# Reading a nanobody interface on ribosomal-protein-alanine N-acetyltransferase

The surface this nanobody covers is mostly β-strand, bordered by loops and parts of helices, with hydrophobic side chains lying among acidic and basic ones. It belongs to the target, ribosomal-protein-alanine N-acetyltransferase from Paracoccaceae. All structures and outcomes here come from computation, and no affinity has been measured.

Target sequence: MIAKALTETHALAFNDARPWSEQEFEELLKQNRVTLIGDAQSFILARQVADEIEILTLATHPSLHRQGYSTKNLENLVTQARENDASTIFLEVAADNRPAIALYDKAGFAQIATRPAYYARTHGAPVDALILQKKLDPA

Starting nanobody: EVQLVESGGGLVQTGDSLRLSCAASGSDLSGYDMAWFRQAPGKQRELVARVFDGDFTYYADFAKVRFTISRDTAKQTVYLQMSSLRPEDTAVYYCAVSRPKSYYWGQGTQVTVSS

The predicted pose of the binder on its target:
């Protein structure tokens, strides 16, 4: 099942946080407005509601890091977002996830909000969630 | 499950103000983001404003100056104060509440702005 493979990649990519379960991936993948971009080794799961797209998670298997897969998937998401008449893409990212924050910053996302102490950590205090947004040009 | 009921819409004249309300029932809204969207005839539904769980707000560009979103968590209600209304603000206004894996809509309330 694709959900099992996504679960395995997600657990390896987020080993310092609560991994998403196979059931959580199964439930999301059943939704018509949810799209998988990429493959089980490097992916974005995104949801469009009205004129907004939310990145629900972005994960790349650690063996594939620093090879541009996350950047390519994000570029593909932006292309699909414009084709589907989205005005914005937004996401929530842990404040200590520096590689993801750098990725999103280079892609033109800006911080618009913070949720204090939102993510539990296996080791240490909870961390804030940063809410980042990219505005899209009209098609 | 969360149920949302919008109210406060109606027919008004250019330059008027309106306050929309959205009452939620069925669940405690702590932890939810709350938003107003609108859909004009023949147009895509679009974000007007959002208030995040941490009380930080975000406004679409057209709404930044003239509209204010707020919420009263004790009443489980979100408000949209609209000022200096224009005919292009004519739309059905929808309340929404969300968490990462849950999204709920109200039925909508019509706002019509005449010249």
């Amino acid at each position: 099942m694709i959900a099992k493979a996504l679960t395995e990649t997600h657990a390896l990519a987020f080993n310092d946080a609560r991994p998403w379960s196979e059931q959580e991936f199964e439930e999301l993948l059943k939704q018509n407005r949810v799209t998988l971009i990429g493959d089980a080794q490097s992916f974005i799961l995104a949801r469009q509601v009205a004129d907004e797209i939310e990145i629900l998670t972005l994960a790349t298997h650690p063996s594939l890091h620093r090879q541009g897969y996350s950047t390519k998937n994000l570029e593909n998401l932006v292309t699909q977002a414009r084709e589907n008449d989205a005005s914005t893409i937004f996401l929530e990212v842990a404040a200590d996830n520096r590689p993801a924050i750098a990725l999103y910053d280079k892609a033109g996302f800006a911080q618009i909000a913070t949720r204090p102490a939102y993510y539990a950590r296996t080791h240490g205090a909870p961390v804030d969630a940063l809410i980042l947004q990219k505005k899209l040009d009209p098609a | 499950e969360v149920q949302l009921v919008e109210s406060g819409g109606g027919l008004v004249q250019t330059g008027d103000s309106l306050r929309l309300s959205c009452a939620a029932s069925g669940s405690d809204l702590s932890g939810y983001d709350m938003a107003w969207f609108r859909q004009a005839p023949g147009k895509q539904r679009e974000l007007v404003a959002r208030v995040f769980d941490g009380d930080f707000t975000y406004y679409a560009d057209f709404a930044k100056v003239r509209f204010t979103i707020s919420r009263d968590t004790a009443k489980q209600t979100v408000y949209l104060q609209m000022s200096s209304l224009r005919p292009e603000d004519t739309a059905v206004y929808y309340c929404a509440v969300s968490r990462p894996k849950s999204y709920y809509w109200g039925q909508g309330t019509q706002v019509t702005v005449s010249s």

Residues are numbered sequentially along each chain, without an antibody numbering scheme. At the start, the binder's framework residues Phe37 and Trp105 rest on target Ala50 and Val49, respectively. From the binding loops (CDRs), Asp33 pairs with target Arg115, Arg50 pairs with target Glu52, and Phe52 lies against target Ala113 and Ile131. Every change is in the binder, and each mutant is compared with the baseline, the best design so far.

## Lys101→Arg

Predicted binding is about the same with Lys101→Arg in CDR3. Lysine lies against target Glu24, while arginine keeps that contact and forms salt bridges to target Glu24 and Glu27. Such pairs may barely repay the cost of shedding water. The starting design remains the baseline.

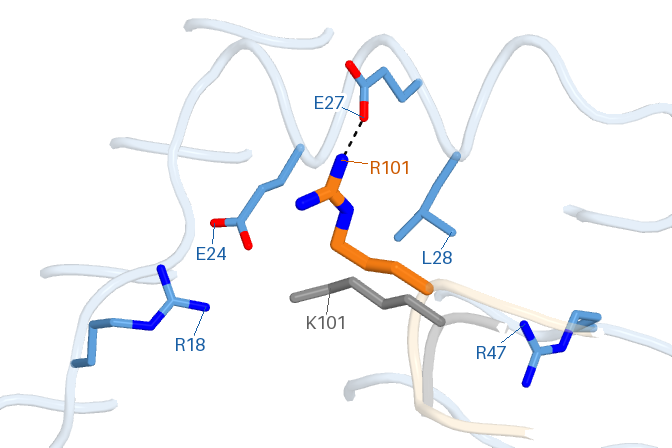
Lys101→Arg, with the old side chain in gray, the new one in orange, and target residues including Glu24 and Glu27 in blue. Here and below, any dashes link polar atoms that lie close in one sampled model; the discussion ignores those that don't recur across predictions.

## Arg50→Gln + Phe56→Ser + Lys101→Gly + Ser102→Leu

Computed binding goes down sharply with these CDR2 and CDR3 changes. They remove side chains that meet target Glu52, Ala113 and Glu24, along with a serine that grazes target Arg47. The mutant cannot be placed reliably on the target, so its new contacts are unknown and no single change can be blamed.

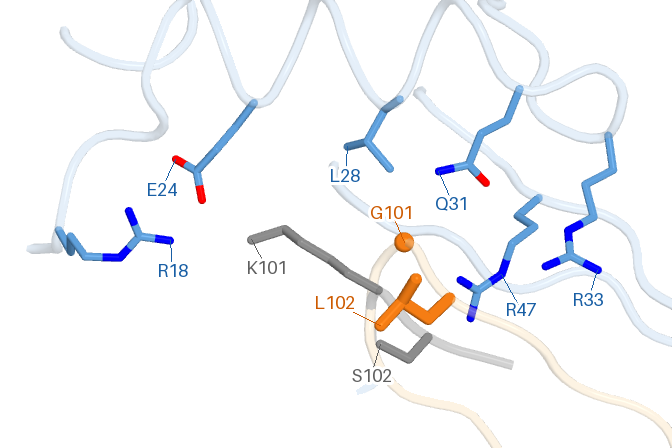
Lys101→Gly and Ser102→Leu, with target residues including Glu24, Leu28 and Arg47.

## Arg50→Met

With Arg50→Met alone, predicted binding is far weaker. Methionine offers a long side chain at this CDR2 position but cannot form arginine's salt bridge to target Glu52. No dependable binding arrangement emerges, which suggests that this charge pair anchors the interface.

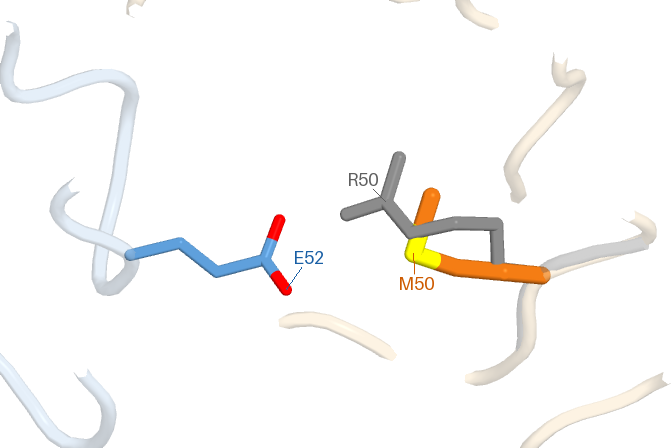
Arg50→Met laid onto the baseline's pose, beside target Glu52.

## Tyr58→Ser

Predicted affinity increases with Tyr58→Ser in CDR2. Tyrosine lies against target Ile112 and hydrogen-bonds to target Gln133, whereas serine hardly reaches either. Elsewhere, binder Arg99 gains a salt bridge to target Glu92, and binder Arg45 gains a backbone hydrogen bond to target Asp51. Removing the bulky ring may let the nanobody settle more comfortably. This mutant becomes the baseline.

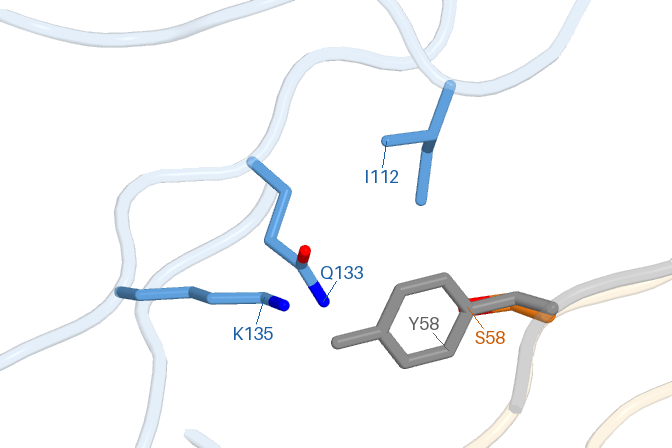
Tyr58→Ser beside target Ile112, Gln133 and Lys135.

## Asp33→Tyr + Phe56→Tyr + Ser58→Thr + Arg99→Lys

These changes across all three CDRs make predicted binding much weaker. Binder Asp33's salt bridge to target Arg115 disappears, as does binder Arg99's to target Glu92. The new Thr58 rests on target Ile112, but Tyr56 only brushes target Thr114. The lost charge pairs are a plausible cause, though the effects cannot be separated.

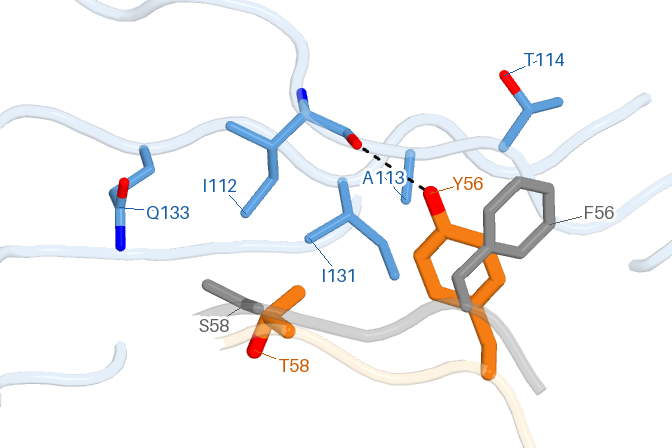
Phe56→Tyr and Ser58→Thr, with target residues including Ile112, Thr114 and Gln133.

## Phe56→Trp + Tyr103→Arg

Predicted affinity decreases greatly for this pair. In CDR2, tryptophan keeps phenylalanine's contacts with target Ala113 and Thr114 and extends to Ile112. In CDR3, arginine replaces an aromatic ring against target Val49, and a charged group may suit that hydrophobic spot poorly. Binder Arg99 also loses its contacts with target Glu92 and Arg115, but none of these differences is established as the cause.

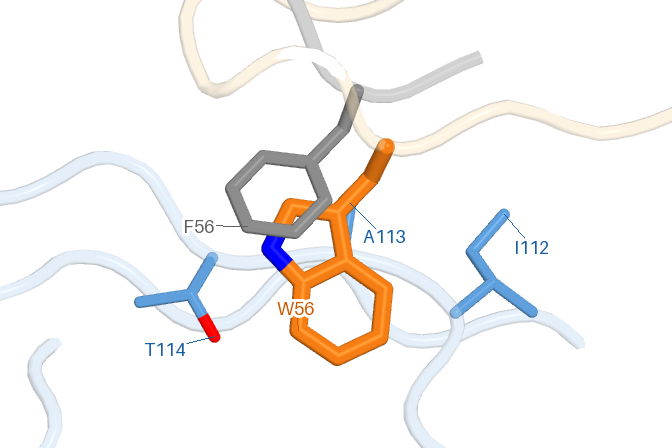
Phe56→Trp beside target Ile112, Ala113 and Thr114.

## Pro100→Phe

Pro100→Phe in CDR3 leaves computed binding essentially unchanged. Proline only grazes target Arg47, while the new residue makes a backbone hydrogen bond to it. Binder Arg99 again loses its salt bridge to target Glu92, so either the gain offsets the loss or neither matters much. The change is not kept.

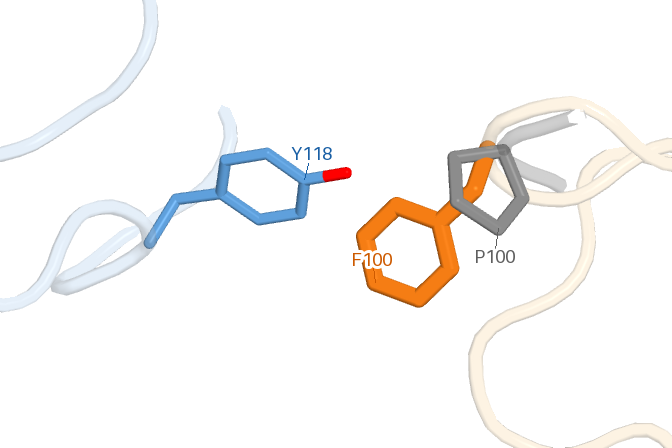
Pro100→Phe beside target Tyr118.

## Asp53→Ser + Phe56→Glu + Pro100→Phe + Lys101→Arg

Computed binding goes up with this combination. In CDR2, Ser53 hydrogen-bonds to target Arg115, which aspartate scarcely reaches. Glu56 keeps the contact with target Ala113 and adds a hydrogen bond to the backbone of target Thr114, something a phenylalanine side chain cannot do.

In CDR3, Phe100 brushes target Tyr118. Arg101 trades lysine's contact with target Leu28 for Trp20 and Leu56, and makes a backbone hydrogen bond to target Arg47. Better polar pairing may explain the gain, but the credit belongs to the set, and all four changes enter the baseline.

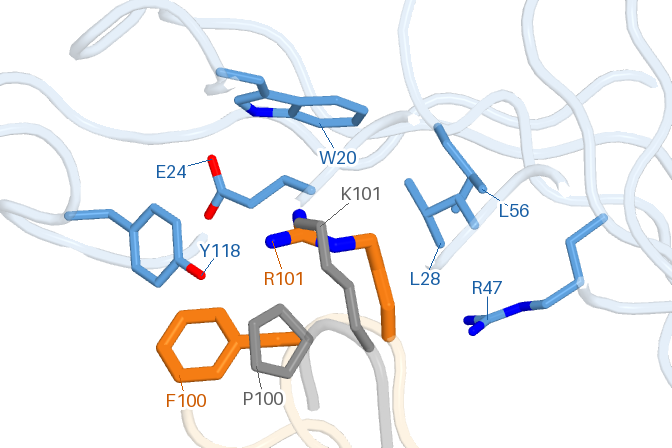
Lys101→Arg and Pro100→Phe, with target residues including Trp20, Arg47, Leu56 and Tyr118.

## Arg101→Glu + Tyr103→Phe

Predicted binding is far weaker after these CDR3 changes, and the mutant has no trustworthy placement. Glutamate reverses the charge of a side chain that lies on target Trp20 and Leu56, near the acidic Glu24. Phenylalanine only removes a hydroxyl from the ring that meets target Val49. Charge reversal seems the likelier cause, although it is not tested alone.

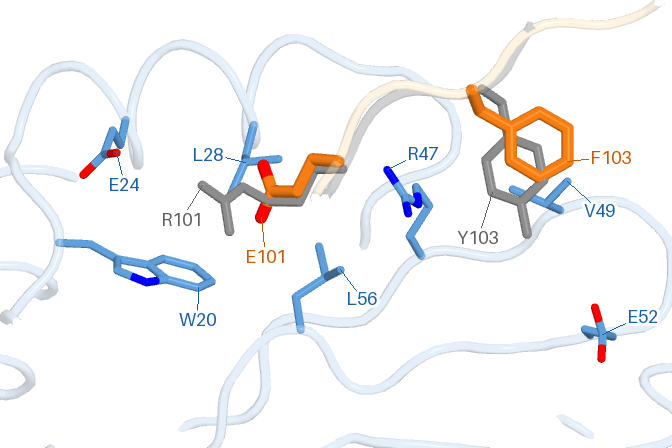
Arg101→Glu and Tyr103→Phe laid onto the baseline's pose, with target residues including Trp20, Glu24 and Val49.

## Ser53→Asp + Ser58→Arg + Arg101→Lys + Tyr103→Asn

Here computed binding goes down steeply. The mutant gives up the serine that bonds to target Arg115 and the ring that covers target Val49. It also puts a long, positive side chain at binder position 58, near target Lys135. Any of these could contribute, but without a reliable model of the complex they remain conjectures.

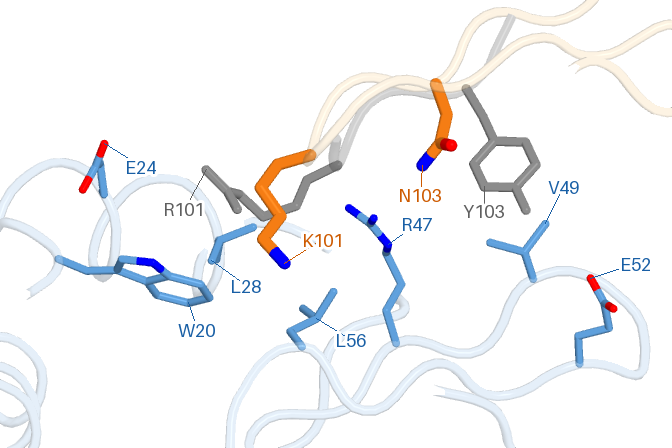
Arg101→Lys and Tyr103→Asn, with target residues including Trp20, Val49 and Leu56.

## Ser53→Tyr

Predicted affinity decreases with Ser53→Tyr in CDR2. Serine's hydrogen bond to target Arg115 gives way to a ring lying against that residue. The arginine appears to be better served by a well-placed polar partner than by extra packing, and serine stays.

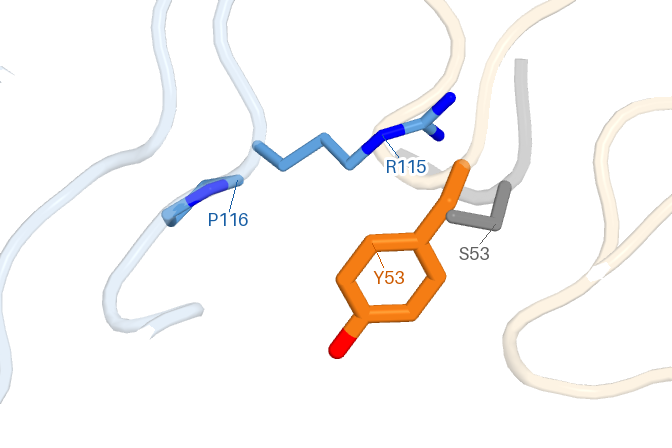
Ser53→Tyr beside target Arg115 and Pro116.

## Asp33→Ala

Asp33→Ala in CDR1 makes predicted binding much weaker. Alanine cannot form the salt bridge to target Arg115, and no convincing complex is found. Although the aspartate sits near a like charge, target Glu92, its pairing with the arginine apparently outweighs that repulsion.

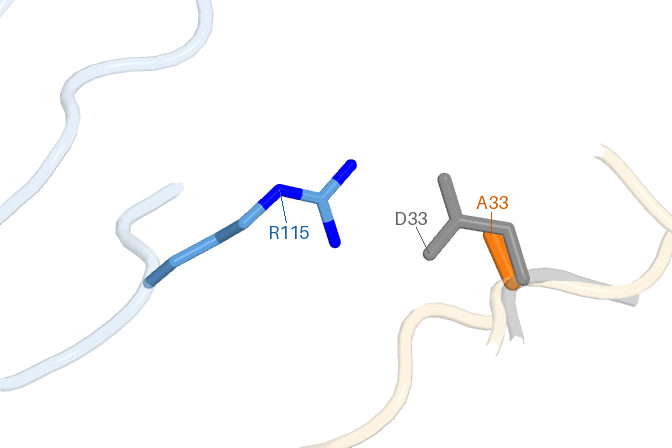
Asp33→Ala laid onto the baseline's pose, beside target Arg115.

## Glu56→Ser + Phe100→His + Arg101→Lys + Ser102→Asp

Computed binding holds roughly steady with these changes. In CDR2, Ser56 still meets target Ala113 but lacks glutamate's bond to the Thr114 backbone. In CDR3, His100 and Lys101 make backbone hydrogen bonds to target Arg47, the lysine lies on target Trp20 and Leu28, and Asp102 has no lasting contact. These positions seem to tolerate some variety. The baseline stands.

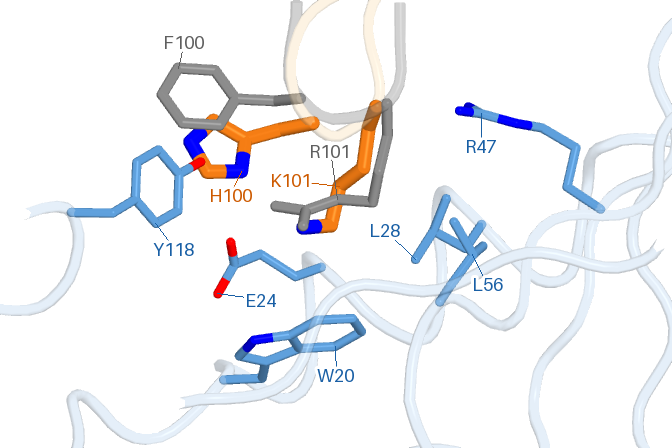
Arg101→Lys and Phe100→His, with target residues including Trp20, Leu28 and Arg47.

## Arg50→Ala + Ser53→Thr + Ser58→His + Phe100→Leu

Predicted affinity decreases sharply for this mutant, and the nanobody sits differently on the target. The salt bridge to target Glu52 is gone, binder His58 lands on target Ala125 and Pro126, and binder Leu100 meets target Trp20, Glu24 and Leu28. Given the result with methionine, losing Arg50 may be enough to explain the drop, though the other changes could add to it.

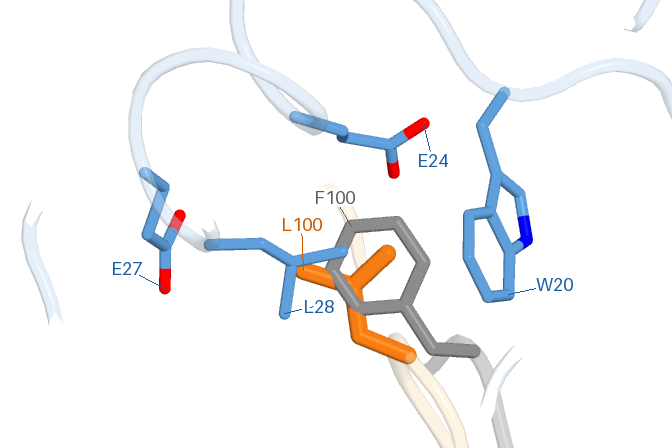
Phe100→Leu with the old binder laid onto the new pose, beside target Trp20, Glu24, Glu27 and Leu28.

## Ser53→Glu + Phe100→Trp

This pair makes no clear difference to predicted affinity. In CDR2, Glu53 replaces serine's hydrogen bond to target Arg115 with a salt bridge. In CDR3, Trp100 reaches target Trp20, while the neighboring Arg101 leaves target Leu56 and pairs with target Glu27. These look like roughly even trades, and neither change is kept.

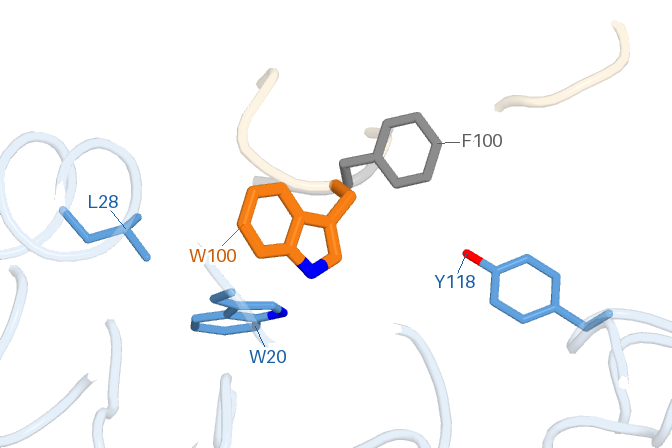
Phe100→Trp beside target Trp20, Leu28 and Tyr118.

## Asp55→Gly + Ser58→Asn

Predicted binding is stronger with these CDR2 changes. Where serine makes only glancing contact, Asn58 rests on target Ile112 and hydrogen-bonds to target Gln133, recovering the original tyrosine's kinds of interaction with less bulk. Binder position 55 has no persistent contact before or after, yet glycine could help by removing a charge or easing the loop's turn. Both changes join the baseline.

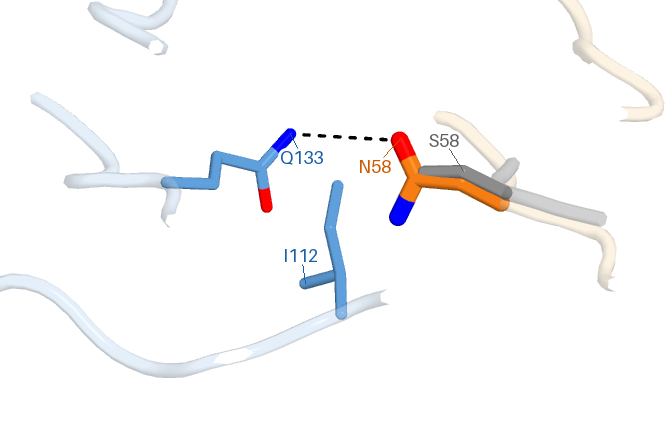
Ser58→Asn beside target Ile112 and Gln133.

## Arg50→Gly

Computed binding goes down a long way with Arg50→Gly in CDR2. Glycine offers nothing in place of the salt bridge to target Glu52, and the nanobody shifts to a different pose. Added backbone flexibility may contribute, but the lost charge is common to every replacement tried here. Arginine stays.

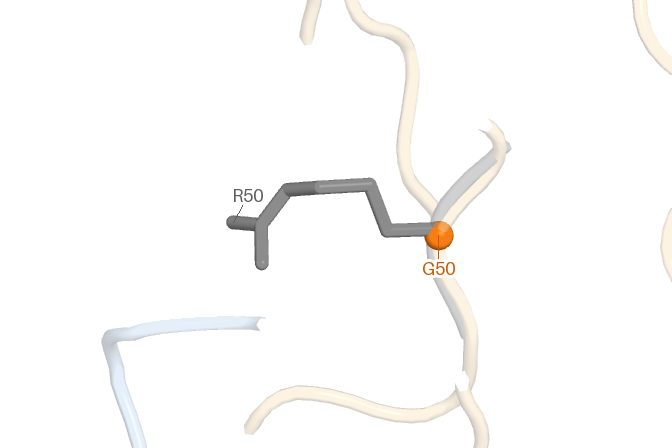
Arg50→Gly with the old binder laid onto the new pose, where no target residue is close enough to be drawn.

## The resulting design

The best design carries Asp53→Ser + Asp55→Gly + Phe56→Glu + Tyr58→Asn + Pro100→Phe + Lys101→Arg. Its predicted binding is far stronger than the starting nanobody's, and its interface is modelled with confidence.

Final sequence: EVQLVESGGGLVQTGDSLRLSCAASGSDLSGYDMAWFRQAPGKQRELVARVFSGGETNYADFAKVRFTISRDTAKQTVYLQMSSLRPEDTAVYYCAVSRFRSYYWGQGTQVTVSS

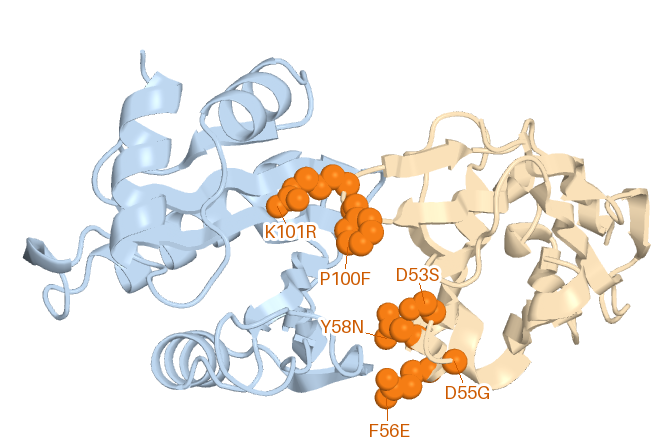
The final complex, with the target in pale blue, the binder in pale orange, and side chains that differ from the start as orange spheres.

## What this target wants from a binder

The predictions most clearly favor keeping binder Arg50 opposite target Glu52 and binder Asp33 opposite target Arg115. Each single change that removes one of these charges makes computed binding much weaker.

Along CDR2, they favor polar side chains that reach a partner. Position 53 does well with serine bonded to target Arg115, and glutamate is tolerated alongside Trp100, whereas tyrosine fares worse. At position 58, the favored residue is a compact asparagine facing target Ile112 and Gln133, tested together with Gly55. Binder positions 56 and 100 appear more permissive.

In CDR3, the favored designs have a long, positive side chain at 101 and tyrosine at 103 against target Val49, although the evidence against alternatives comes from combined changes. Binder Phe37, Phe52 and Trp105 supply hydrophobic contacts, and binder Asp61 pairs with target Lys135, but their importance is untested.

Above all, the predictions argue against neutralizing binder position 33 or 50 and against bulky rings at 53 or 58. More tentatively, they disfavor an acid at 101 and the replacement of Tyr103.